# Swapping side chains in a minibinder against acyl carrier protein

The target is acyl carrier protein from the Bacillus cereus group.

Target sequence: MKHMDVKVIVYSLLKETFSIDPNYVFEEDRLKDLGIDSLEIIELIIELEKIIGRPIDDKELVFLNTVGDIIKFIATECVKS

Starting binder sequence: NLSYAEAQRLLFRMYYIIKEESEEVARERGYTGDEEVKAAVREVAEKYRPEVKFLDFLKEEAEREEEEAAQ

Backbone model:
Amino acid sequence: MKHMDVKVIVYSLLKETFSIDPNYVFEEDRLKDLGIDSLEIIELIIELEKIIGRPIDDKELVFLNTVGDIIKFIATECVKS
Amino acid sequence: NLSYAEAQRLLFRMYYIIKEESEEVARERGYTGDEEVKAAVREVAEKYRPEVKFLDFLKEEAEREEEEAAQ
Repeated sequence: MKHMDVKVIVYSLLKETFSIDPNYVFEEDRLKDLGIDSLEIIELIIELEKIIGRPIDDKELVFLNTVGDIIKFIATECVKS
Repeated sequence: NLSYAEAQRLLFRMYYIIKEESEEVARERGYTGDEEVKAAVREVAEKYRPEVKFLDFLKEEAEREEEEAAQ
């Protein structure tokens, strides 16, 4: 899956799940600064696991702080198949 | 004193506890639809809100202390 396709998926997820306007979201934005609280991160994790087809390890979650981090993570995981 | 990394690890452990309990609740109730499963997640997550908020506070405090120490 290409980075561009992953970006579209992630931005759609932010809009549909968290009502975040993708026009005001940039890859360098931290998730906590977009108004996603610690409990909503759980919902995000569940959706990301559906996309990649496996559980995300806690050591991997440590590096997922910005929107761009998520895009790169999914793009990398989808290529591995 | 918890470090940033320790607080973040405990917070992620709470996420997995909530996720596993939510899956069990969904299974027990026969939920198969996305909206039903999301509702189960929110229900279980609300039960653990105080612990999650406390760990999040400790993480923020550790971040400030580490930033001050980096001067």

All structures and outcomes here are model predictions, untested by experiment.

## Variant 1

The swaps D56->Y and E60->P changed the binder's second helix, where D56 hydrogen-bonded to target S38 and E60 formed a salt bridge with target K32. The variant was computed to be highly unfavorable, with no reliable binding mode, and was dropped. Proline may have disrupted the helix, though tyrosine could share the blame.

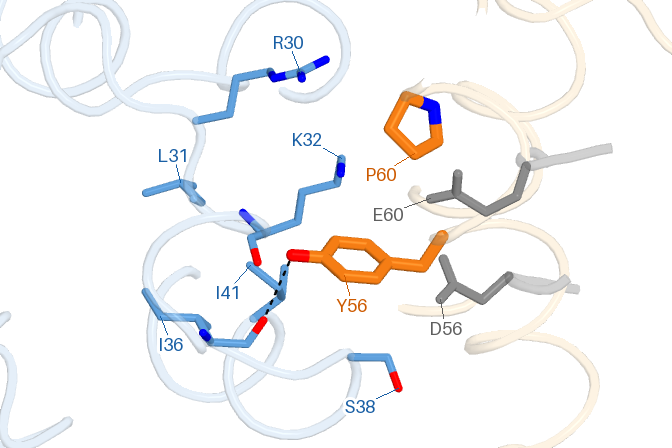
D56->Y and E60->P near target K32 and S38, with old side chains gray, new ones orange and target residues blue. These views use one predicted model apiece and draw its polar contacts as dashes; the text counts only contacts that most of the models share.

## Variant 2

I18->V shortened a first-helix residue resting against target I42, while K53->E and K59->M replaced lysines with no lasting target contact. Predicted binding improved, making this the best design so far. V18 still met I42 and the other two stayed clear of the target, so the contacts do not explain the gain.

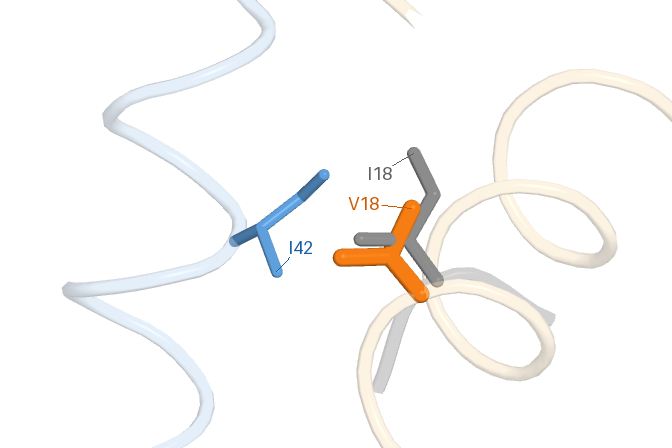
I18->V beside target I42.

## Variant 3

Next came K19->F, R42->N and D56->Q. Binder K19 had lain against target I46 and paired with E49, R42 had paired with target E43, and D56 had hydrogen-bonded to target S38. The modelled interface deteriorated severely, and the swaps were discarded. No dependable complex emerged, perhaps because neutral side chains could not replace the salt bridges to this acidic surface.

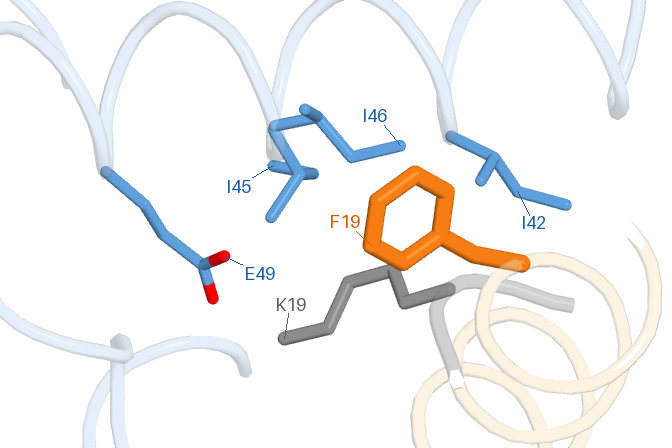
K19->F near target I46 and E49.

## Variant 4

Y15->A and Y16->R altered neighbors in the first helix. Y15 had covered target I41, I42 and I45, whereas Y16 had no persistent partner. This variant was predicted to bind better and became the best design so far.

A15 still touched target I42 and I45, and R16 grazed P55 and I56. Binder L11 now reached target S38 and I42, and F12 reached I45, although binder D34 lost its salt bridge to target K50. Removing the ring at 15 may have let the helix settle closer, but neither swap was tried alone.

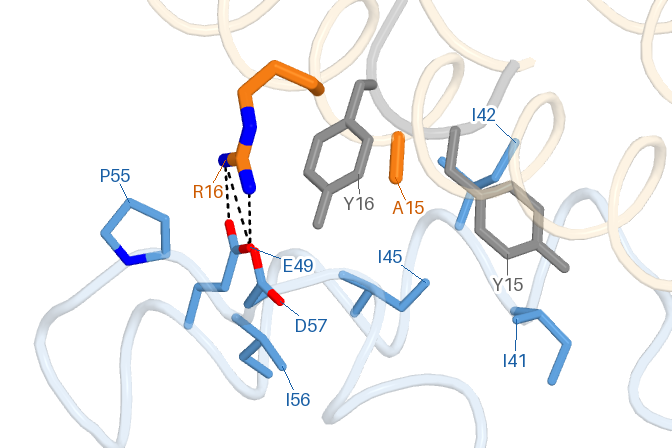
Y15->A and Y16->R near target I41, I42, I45, P55 and I56.

## Variant 5

This variant combined L11->Q, M14->L and A45->V. Binder L11 had rested on target S38 and I42, M14 had skimmed I42, and A45 had met L39. Predicted binding was much worse, and none was kept. L14 lay against target I42 and V45 against L39, but Q11 only hydrogen-bonded to S38. A polar amide probably covers I42 less well than leucine, and binder F12, V18 and K38 also lost contacts.

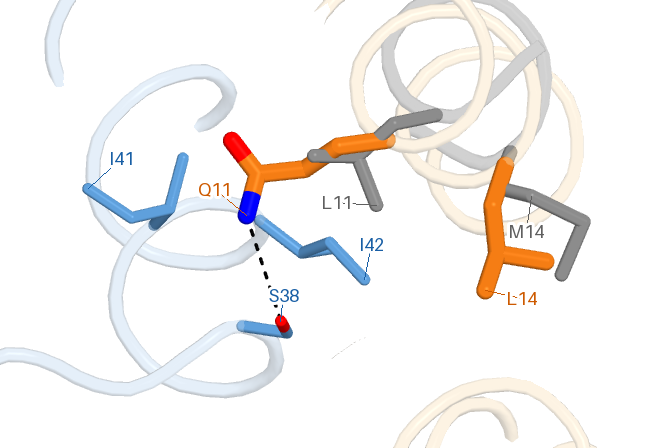
L11->Q and M14->L near target S38, I41 and I42.

## Variant 6

Q8->N, K19->N and R49->L replaced a glutamine brushing target V62, the lysine spanning target I46 and E49, and an arginine paired with target D37. The combination was computed to be unfavorable and was set aside. N8 hydrogen-bonded to the backbone of target L64 and N19 still touched I46, but L49 lost touch with the target. The missing salt bridges at 19 and 49 plausibly outweighed the gains.

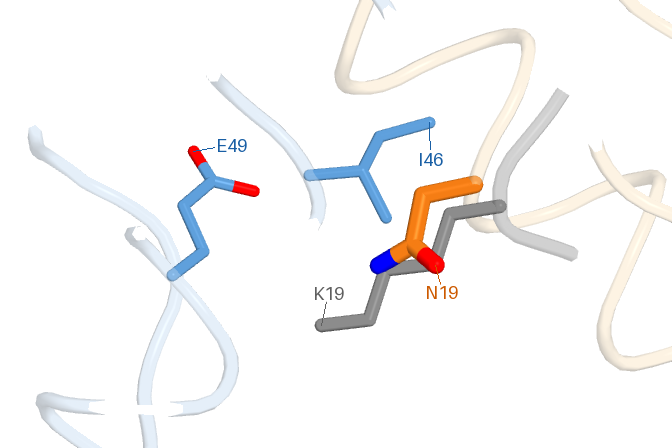
K19->N beside target I46 and E49.

## Variant 7

The swaps were F12->R, R42->N and E63->R. F12 had nestled among target I45, D58, L61 and V62. R42 had bonded to target E43 and the T17 backbone, and E63 had paired with target K32. The modelled interface deteriorated sharply, so the previous design stood.

R12 left the hydrophobic residues for target D57, D58 and the I56 backbone. N42 managed only a hydrogen bond to target E43, and R63 put positive charge near target R30. Any of these could have been costly.

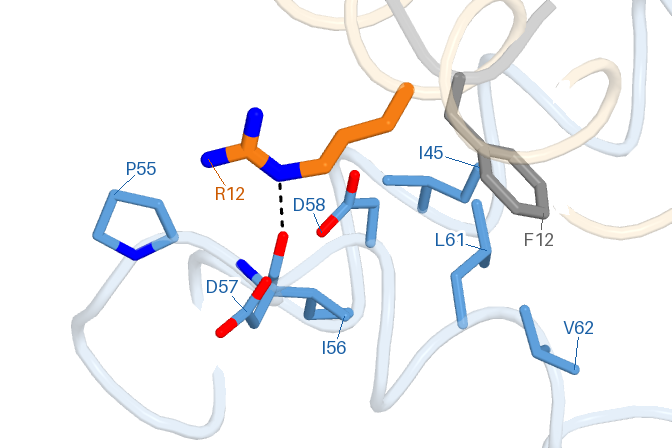
F12->R near target I45, I56, D57, D58, L61 and V62.

## Variant 8

K38->N, A45->V and V52->L all fell in the second helix. K38 had contacted target T17 and E47, A45 had met L39, and V52 had met S38 and L39. Predicted binding hardly changed, and the swaps were not adopted. N38 hydrogen-bonded to target K50, V45 stayed on L39, and L52 also reached I42. Added packing may have offset binder R42's lost bonds to target T17 and E43.

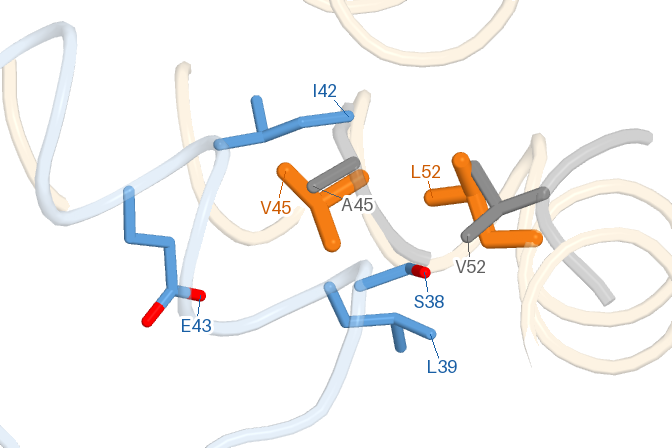
V52->L and A45->V near target S38, L39, I42 and E43.

## Variant 9

Here the binder took M14->G, A15->S and E46->D. M14 had grazed target I42, A15 had sat against I42 and I45, and E46 had brushed L39. These swaps were computed to be strongly unfavorable and were abandoned. G14 lost its slight contact and the others kept theirs, which explains little. All three new residues favor helices less, so the binder itself may have suffered.

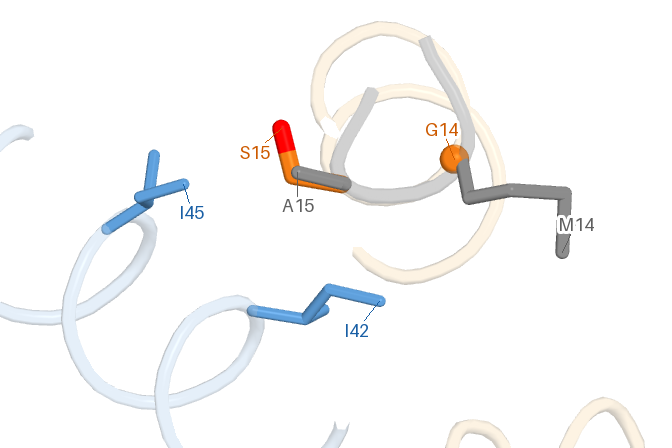
A15->S and M14->G near target I42 and I45.

## Variant 10

R42->D and E63->G replaced the binder's salt-bridge partners for target E43 and K32; R42 had also bonded to the target's T17 backbone. The variant was predicted to bind worse and was not retained. D42 set a negative charge beside target E43, and G63 contacted nothing, so repulsion and lost pairing probably combined.

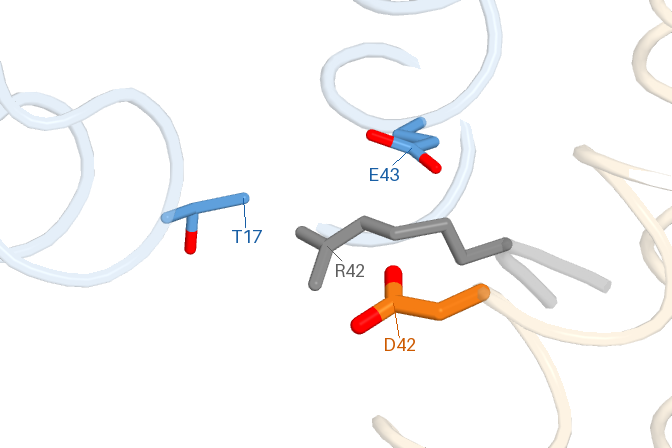
R42->D near target T17 and E43.

## Variant 11

A45->L and D56->E lengthened the binder residues that touched target L39 and hydrogen-bonded to target S38, respectively. The modelled interface improved, giving a new best design so far. L45 spanned target L39 and I42, while E56 lay against S38 and bonded to its backbone. Longer reach likely suited one or both sites, even though binder K38 and R42 each gave up a contact.

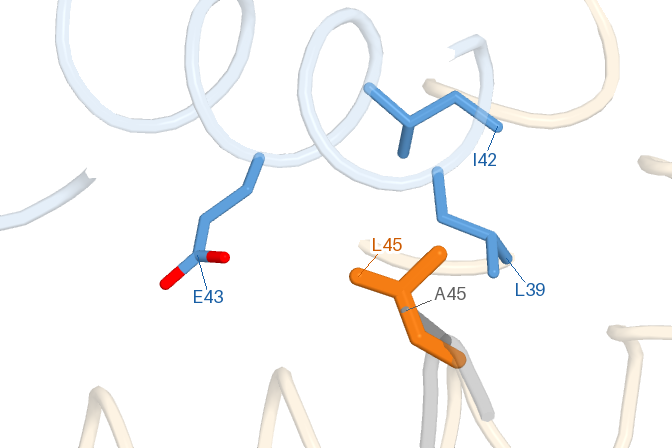
A45->L near target L39, I42 and E43.

## Variant 12

V25->I, V37->S and L55->I lay largely outside the interface, with only V37 brushing target K50. The set was computed to be favorable and joined the best design so far. S37 brushed the same lysine and neither isoleucine engaged the target, leaving the gain unexplained by contacts.

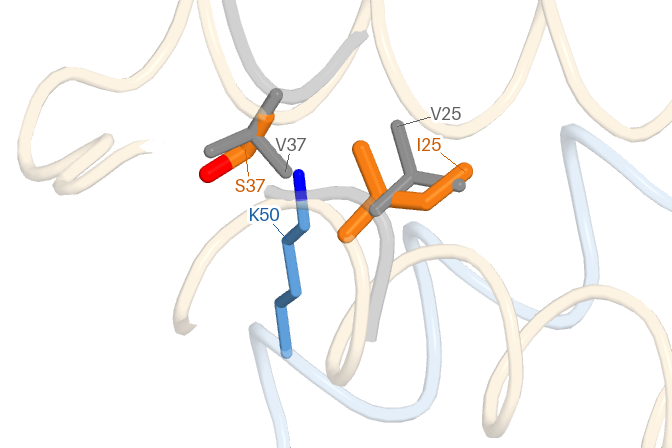
V37->S and V25->I, with target K50.

## Variant 13

L45->F and V52->M enlarged two binder residues that lay on target L39 and I42, with V52 also meeting S38. Predicted binding fell steeply, and both were rejected. F45 spread across all three target residues, but M52 only grazed S38 and I42, and binder L11 lost its hold on both. The extra bulk probably shifted the binder's seating.

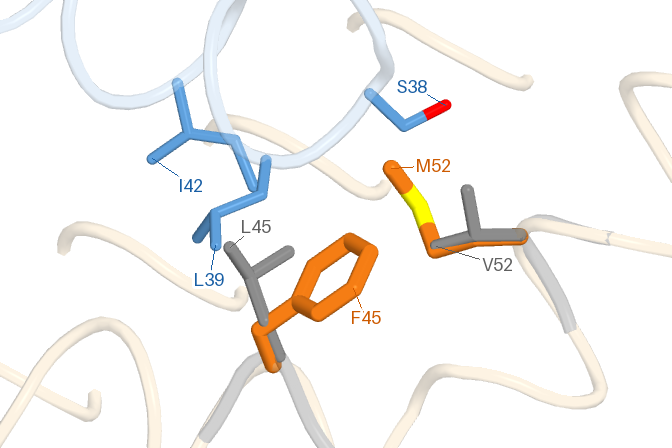
L45->F and V52->M near target S38, L39 and I42, with the old binder superposed on the new pose.

## Variant 14

This variant carried Q8->V, D34->W and R42->K. Q8 had skimmed target V62, D34 had again been paired with target K50 while close to the like-charged E47, and R42 had leaned on and paired with target E43. It was predicted to bind far worse and went no further.

V8 made no contact, W34 merely brushed target E47, and K42 kept the salt bridge without the packing. Losing the K50 pairing may have contributed, as may binder E56's lost hydrogen bonds to target S38.

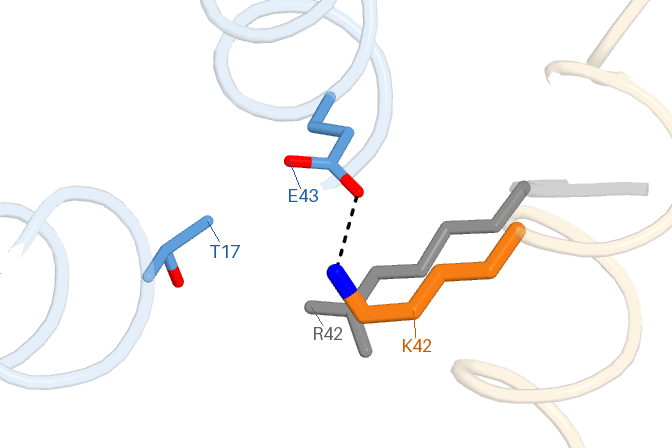
R42->K near target T17 and E43.

## Variant 15

R9->Q and V52->I replaced an arginine paired with target D58 and a valine touching target S38, L39 and I42. The modelled interface was about as good as before, so the earlier design stayed. Q9 rested against target D58 and I52 kept valine's partners, suggesting that this salt bridge is dispensable and that 52 tolerates a little growth.

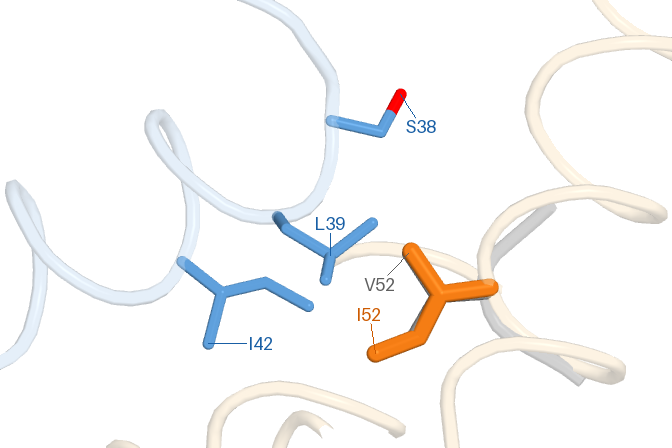
V52->I near target S38, L39 and I42.

## Variant 16

The swaps were V18->L, D34->N and K38->E. Binder V18 had met target I42 and I46, D34 had paired with K50, and K38 had lightly touched E47 and K50. The result was computed to be very unfavorable and was not kept. With no trustworthy complex to inspect, crowding at 18, a lost salt bridge at 34 and repulsion between binder E38 and target E47 all remain possible.

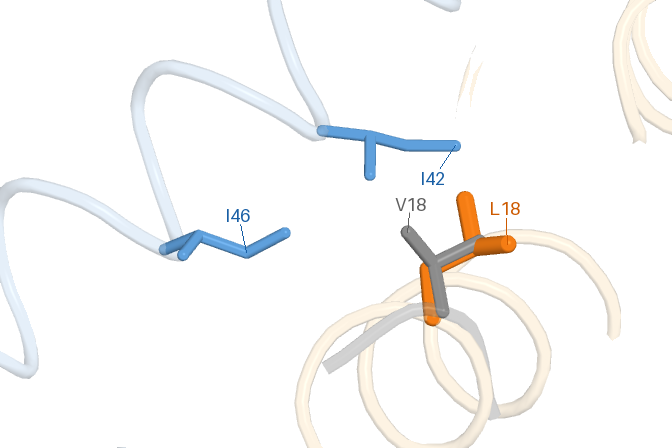
V18->L beside target I42 and I46.

## What this target wants

The best design overall was variant 12, which accumulated the swaps of variants 2, 4, 11 and 12. It had a confidently modelled interface and was predicted to bind far better than the start.

Final binder sequence: NLSYAEAQRLLFRMARIVKEESEEIARERGYTGDEESKAAVREVLEKYRPEVEFIEFLMEEAEREEEEAAQ

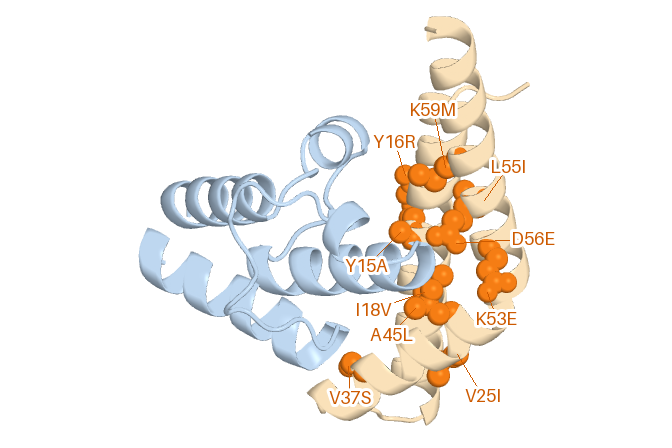
The final complex, with the target pale blue, the binder pale orange and side chains differing from the start as orange spheres.

The predictions favored a closely fitted hydrophobic core over target L39, I42, I45 and I46. On the binder, that meant leucine at 11 and 45, methionine at 14, alanine at 15, valine at 18 and 41, and valine or a similar branched residue at 52. Binder F12 extended the cover to target L61 and V62.

Around this core, they favored complementary charges: binder K19 with target E49, R42 with E43, R16 with D58, D34 with K50 and E63 with K32. Binder E56 supplied hydrogen bonds to target S38, while the charge at binder position 9 appeared optional.

Since swaps always came in groups, these preferences are inferences. The predictions argued against polar residues at binder positions 11 and 12, added bulk at 45 and 52 together, proline or glycine within the helices, and charges that remove a salt bridge while facing a like charge on the target.